User: The target is an RNA-binding protein from Actinomycetota.

Target sequence: MTRRRAPRPAAEAFRVARDRVAPKTGLAAVQAAWSEALGERLAAVAKPVSERAGTLTVECVDGVWAQELDLMQEQLLGRLREELGERAPQALKFRVGRGA

Starting nanobody, numbered sequentially along the chain: QVKLQESGGGLVQPGGSLRLSCASSVPISDFAGMGWYRQAPGKQRELVAGITSSGGTRYADSVKGRFTISRDDAKNTVFLQMNSLTTEDTAVYYCNAKRLTRRETYSYWGQGTQVTVSS

Structure prediction before any mutation:
């Protein structure tokens, strides 16, 4: 028996585990489209983390960003609807992330 | 080049009023949202009031009922009417605007205007 090859990088294993847990709603679709719909600058400071009853929870790097994006909630939803149609969330909720 | 210029700050006694203006060098209809933030010494910057291109408004709990945000698209200006001021409202007030494009989100800040509420 030959020895097994070195395991995959941790980043790859994390992606696989995340894909497995993705909910049946639009969360996976929103996550895949997030950067395209809203841009890389916003994607660097805010990420969608869960969805419940049409409300997408978005974690932000700090409270100023959370407040800024919450102000623009309707415009952000408009961009997501353009990309995702029916799979877009109906509302956004913003909070400060709980760390890495 | 987008430029935001605040005006209307100053010294006022408790219970007084001030009106802040934020003039934009481009049409404010180009922004997804605009708002007023404030920062007191040693504190984090916080949202005071926001307004969207559709006219939706939002207020911090601490200013609700006392402050009113409004916009005048013809003048490319956003206003903050501040009534019943207290010493807790003392801060530098900043105008912010965000533009959403398909490819990016841009954020623009003014220089700030000082509001001081003091006897």
């Amino acid at each position: 028996m030959t020895r097994r090859r070195a395991p995959r990088p941790a980043a790859e294993a994390f992606r696989v585990a995340r894909d497995r847990v993705a909910p049946k709603t639009g969360l996976a679709a929103v996550q895949a489209a997030w950067s395209e719909a809203l841009g890389e600058r916003l994607a660097a400071v805010a990420k969608p983390v869960s969805e419940r009853a049409g409300t997408l929870t978005v974690e932000c790097v700090d409270g100023v960003w959370a407040q800024e994006l919450d102000l623009m909630q309707e415009q952000l939803l408009g961009r997501l609807r353009e990309e995702l149609g029916e799979r877009a969330p109906q509302a956004l909720k913003f909070r400060v992330g709980r760390g890495a | 080049q987008v430029k935001l210029q605040e005006s209307g700050g100053g010294l006022v006694q408790p219970g007084g009023s001030l009106r802040l203006s934020c003039a934009s060098s481009v049409p404010i209809s180009d922004f997804a949202g605009m708002g007023w933030y404030r920062q007191a010494p040693g504190k984090q910057r916080e949202l005071v009031a926001g307004i969207t291109s559709s006219g939706g408004t939002r207020y911090a709990d601490s200013v609700k009922g006392r402050f009113t945000i409004s916009r005048d698209d013809a003048k490319n200006t956003v206003f903050l009417q501040m009534n019943s001021l207290t010493t807790e409202d003392t801060a530098v007030y900043y105008c912010n605007a965000k533009r959403l494009t398909r490819r990016e989100t841009y954020s623009y800040w003014g220089q700030g205007t000082q509001v001081t509420v003091s006897s």

Reply: Every structure and outcome here comes from a prediction model, with no measurement of binding behind it.

User: What does R58K do in the binder's CDR2?

Reply: Predicted affinity stays about level, so the starting design remains the parent sequence. K58 forms a salt bridge with the target's D70, but the model cannot place the starting design reliably, leaving no earlier contacts to compare.

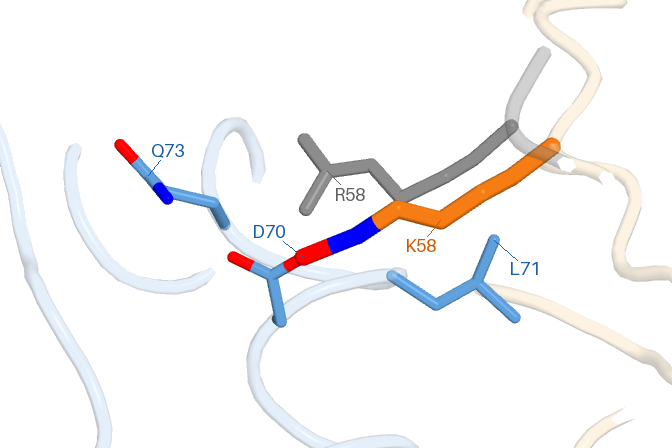
R58K beside target D70, L71 and Q73, with the old side chain gray, the new one orange and target residues blue. Here and below, any dashes link polar atoms that lie close in one sampled model; the text goes by what most predictions agree on, which may be fewer bonds.

User: What about K98M, in CDR3?

Reply: Predicted affinity rises sharply, and this becomes the parent sequence. Where there was no dependable pose, M98 now rests against the target's W65, E68 and M72. Methionine is about as long as lysine but uncharged, which probably suits this partly hydrophobic helical surface.

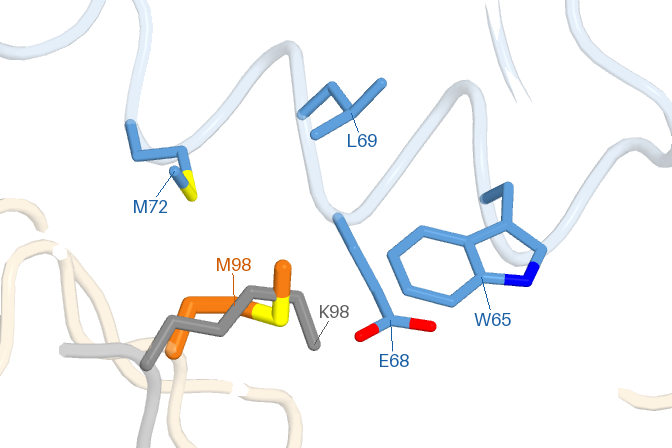
K98M with target W65, E68, L69 and M72.

User: And G35D, in CDR1?

Reply: The predicted effect is strongly negative, so G35 stays. The glycine only grazes the target's L71, and with aspartate the binder has no reliable pose. A charged side chain may fit poorly so close to a leucine.

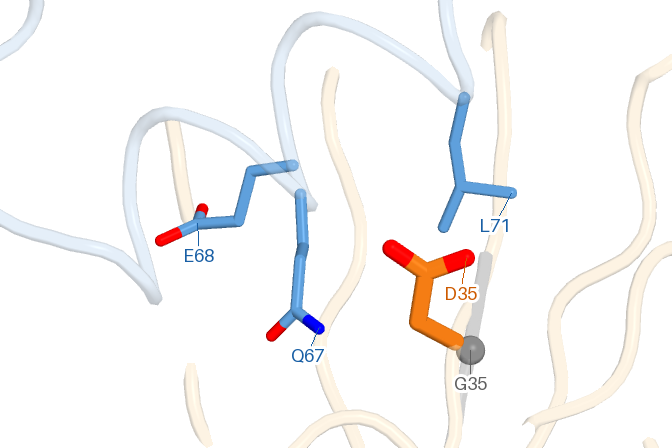
G35D laid onto the parent sequence's pose, with target Q67, E68 and L71.

User: How does G50A fare in CDR2?

Reply: The binder is less likely to bind, by the model, and the change is dropped. Alanine presses on the target's L71, which glycine only brushes, but binder L100 and R102 lose target R79, and binder T105 loses target M72. Even a methyl group may shift the fit.

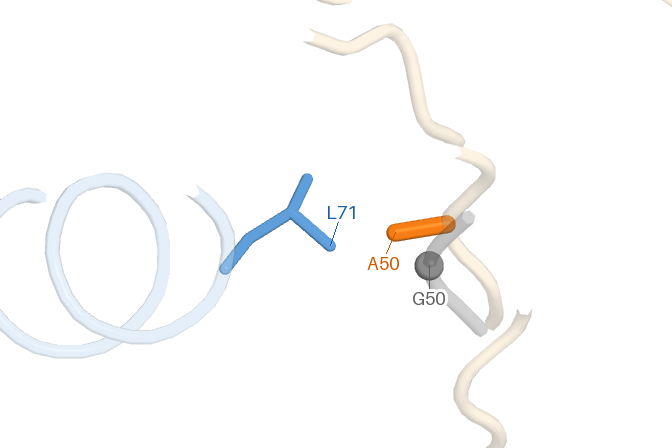
G50A with target L71.

User: What happens with N96R, in CDR3?

Reply: There is little predicted effect, and N96 stays. Its hydrogen bond to the target's E68 gives way to a salt bridge, with packing retained. The binder gains packing elsewhere but loses other contacts, including the hydrogen bond from its S107 to that glutamate, so the effects may cancel.

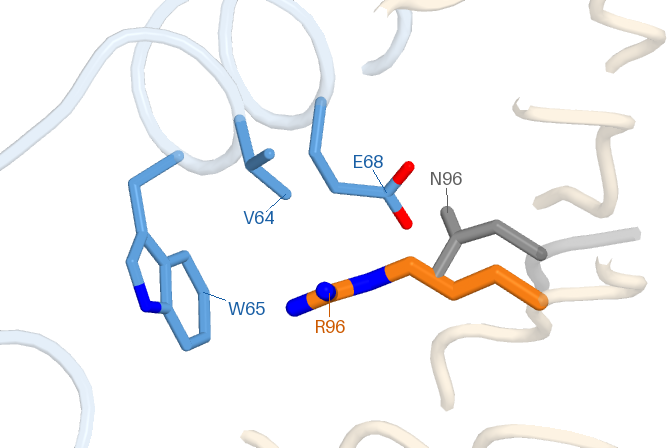
N96R with target V64, W65 and E68.

User: What does L100W do in the same loop?

Reply: Predicted affinity hardly moves, and the parent sequence stands. Tryptophan lies against the target's M72, Q75, L76 and R79, just as leucine does. The patch seems to accept a large ring without rewarding it.

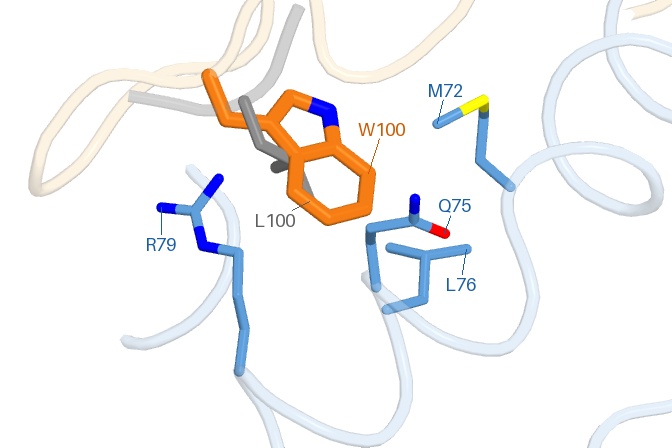
L100W with target M72, Q75, L76 and R79.

User: And S107A, further along CDR3?

Reply: The predicted effect is neutral, so it is not kept. Alanine still touches the target's W65 but lacks serine's hydrogen bond to target E68. That bond appears dispensable, perhaps because binder Y37 now packs against the glutamate.

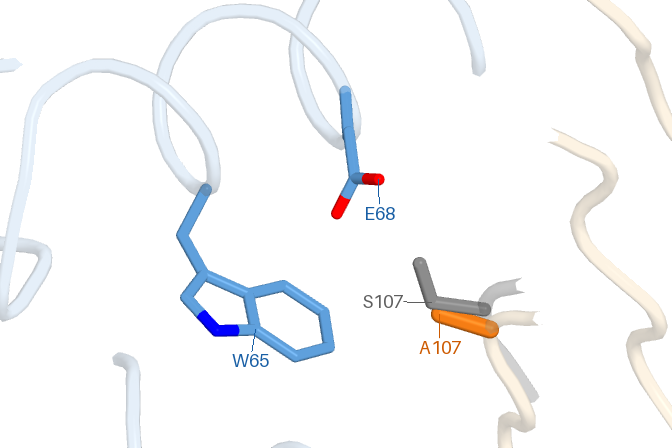
S107A with target W65 and E68.

User: What about L100M?

Reply: The predicted effect is positive, and M100 joins M98 in the parent sequence. It meets the same target residues as leucine: M72, Q75, L76 and R79. Binder T52 gains contact with target L71, but that also happens with the neutral L100W, so the contacts do not explain the gain. A flexible, unbranched chain may simply fit better.

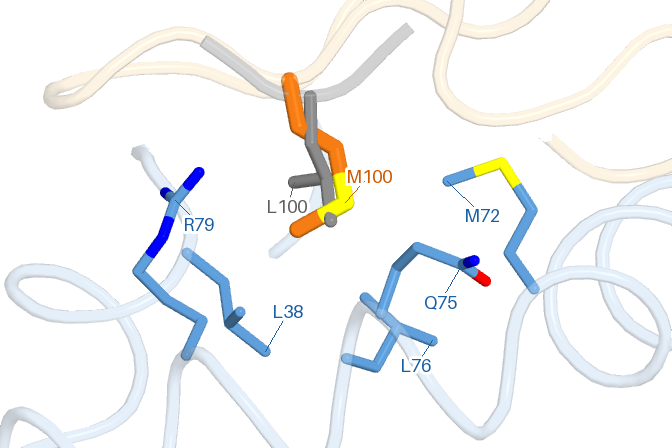
L100M with target L38, M72, Q75, L76 and R79.

User: How does Y106L do in CDR3?

Reply: The model finds it about as likely to bind, and Y106 stays. Both side chains lie against the target's R41, suggesting that this contact does not need an aromatic ring.

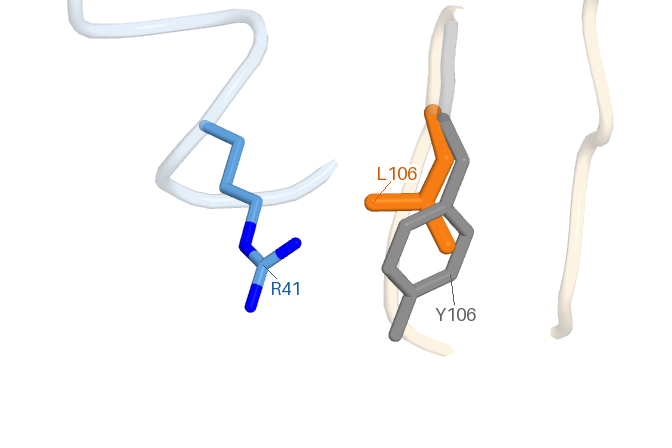
Y106L with target R41.

User: And S54L, in CDR2?

Reply: Predicted affinity is essentially unchanged, so S54 is retained. Serine and leucine both merely skim the target's E74 and Q75, polar neighbors that probably offer little to a hydrophobic side chain.

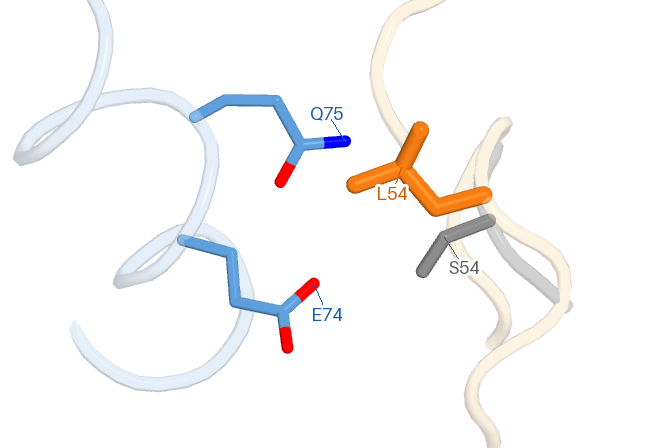
S54L with target E74 and Q75.

User: What does I51V do in that loop?

Reply: It makes little difference to the prediction and is set aside. Either residue has only marginal contact with the target's L71. Binder E104 ends up near the like charge of target E40, at no evident cost.

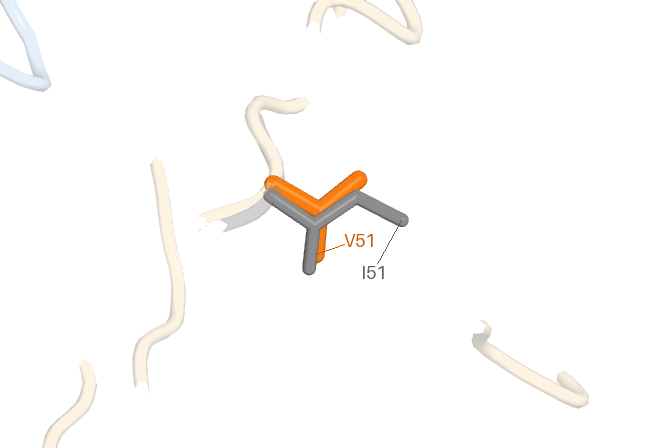
I51V, with no target residue close enough to be drawn.

User: What about A32S, in CDR1?

Reply: Predicted affinity holds steady, and A32 remains. Alanine touches the target's M72 and Q75, while serine keeps only M72. Either small side chain seems acceptable.

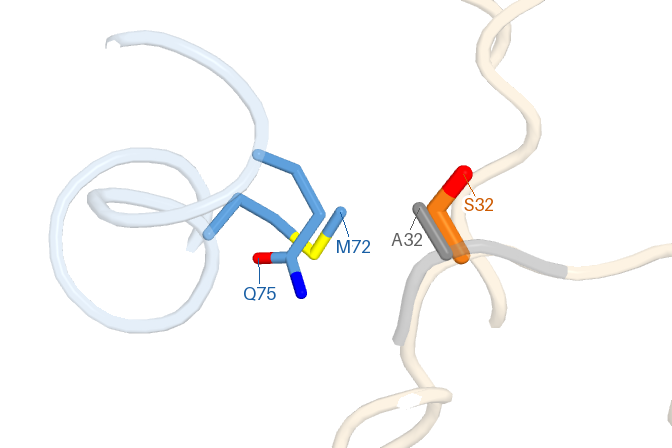
A32S with target M72 and Q75.

User: How does G50P fare?

Reply: Predicted affinity falls steeply, and glycine stays. Proline packs against the target's L71, where glycine hardly reaches, but binder T52 loses that leucine. Binder Y37 and R58 also lose their hydrogen bonds to the backbone of target E68 and D70. Taken with G50A, this suggests that position 50 needs glycine's small size or backbone freedom.

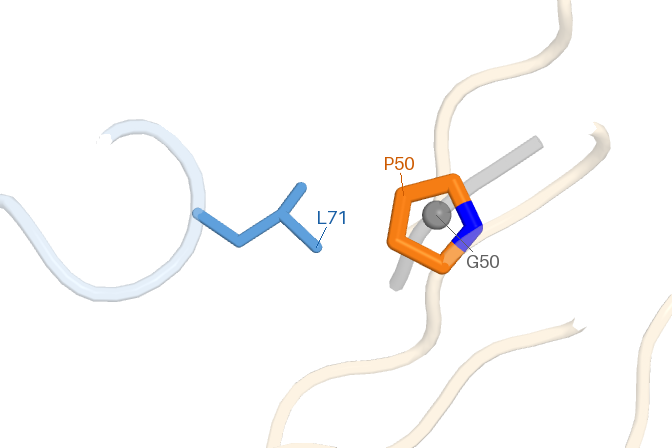
G50P with target L71.

User: What happens with M98K, now that M100 is present?

Reply: By the model, the binder is far less likely to bind, so M98 stays. Lysine keeps methionine's packing on the target's E68 and M72 and adds a salt bridge to E68. However, binder N96 loses its contacts with that glutamate, and binder Y37 loses its bond to the glutamate's backbone. The charge plausibly disrupts this network more than it helps.

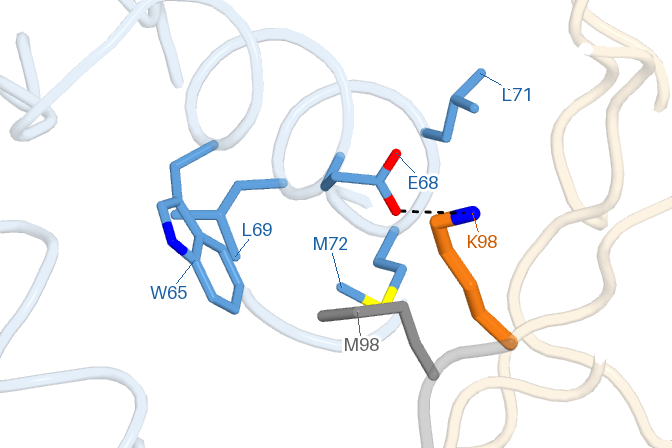
M98K with target W65, E68, L69, L71 and M72.

User: And R58G?

Reply: The predicted effect is heavily negative, and the change is discarded. Arginine forms a salt bridge with the target's D70, hydrogen-bonds to its backbone, and packs against it and target L71. Glycine holds no lasting contact, and binder W109 also loses target E68. This side chain looks like an anchor.

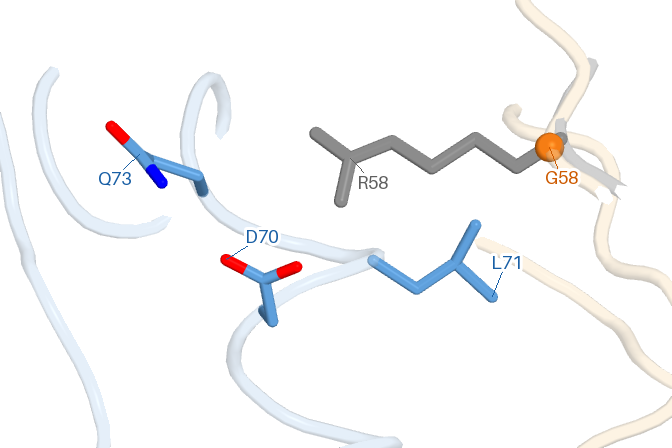
R58G with target D70, L71 and Q73.

User: What does R58K do in this parent sequence?

Reply: Predicted affinity is about the same, and R58 stays. Lysine gives up arginine's packing and backbone hydrogen bond but keeps the salt bridge to the target's D70. Set against R58G, that suggests the charge pairing is what matters most.

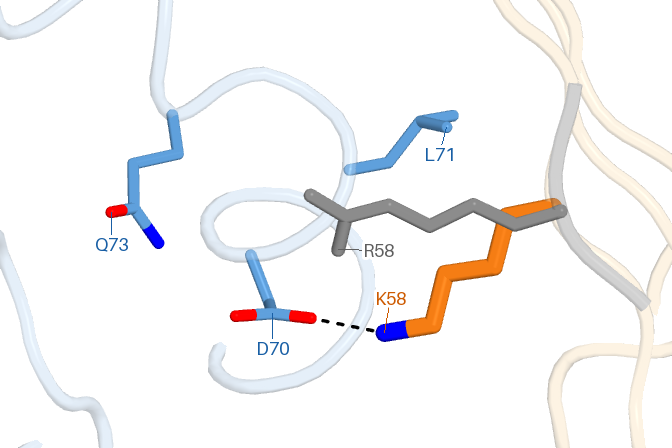
R58K with target D70, L71 and Q73.

User: Which design comes out best?

Reply: It is the starting nanobody with K98M/L100M, which is predicted to be far more likely to bind and has a confidently modelled interface.

Its sequence: QVKLQESGGGLVQPGGSLRLSCASSVPISDFAGMGWYRQAPGKQRELVAGITSSGGTRYADSVKGRFTISRDDAKNTVFLQMNSLTTEDTAVYYCNAMRMTRRETYSYWGQGTQVTVSS

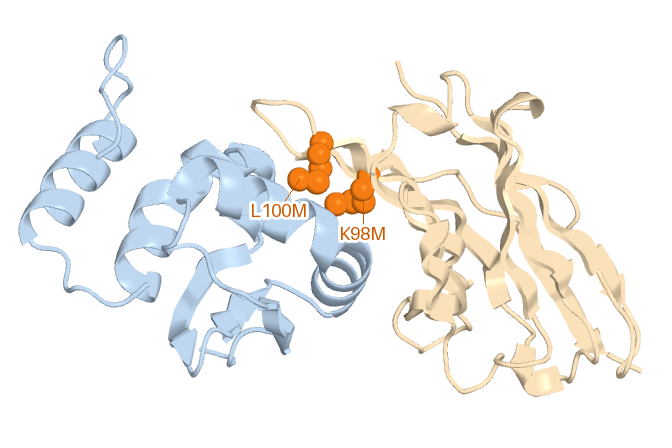
The whole final complex, with the target pale blue, the binder pale orange and the side chains that differ from the start as orange spheres.

User: What does this target want from a binder?

Reply: The predictions favor uncharged, flexible side chains against the target's helical surface. Methionine suits binder position 98, beside target E68 and M72, and also position 100, against target M72, Q75, L76 and R79. Binder position 58 calls for a positive charge, arginine or lysine, to pair with target D70.

Binder Y37, N96 and S107 hydrogen-bond to target E68, though the last of these bonds seems optional. Binder L47, T101, E104, T105 and W109 also hold the modelled interface but are untested. The substitutions tried at binder positions 32, 51, 54, 96, 106 and 107 are tolerated without predicted gain.

Near target L71, the model favors keeping glycine at binder positions 35 and 50. It argues against aspartate at 35, alanine or proline at 50, glycine at 58, and lysine at 98, even though that lysine can form a salt bridge.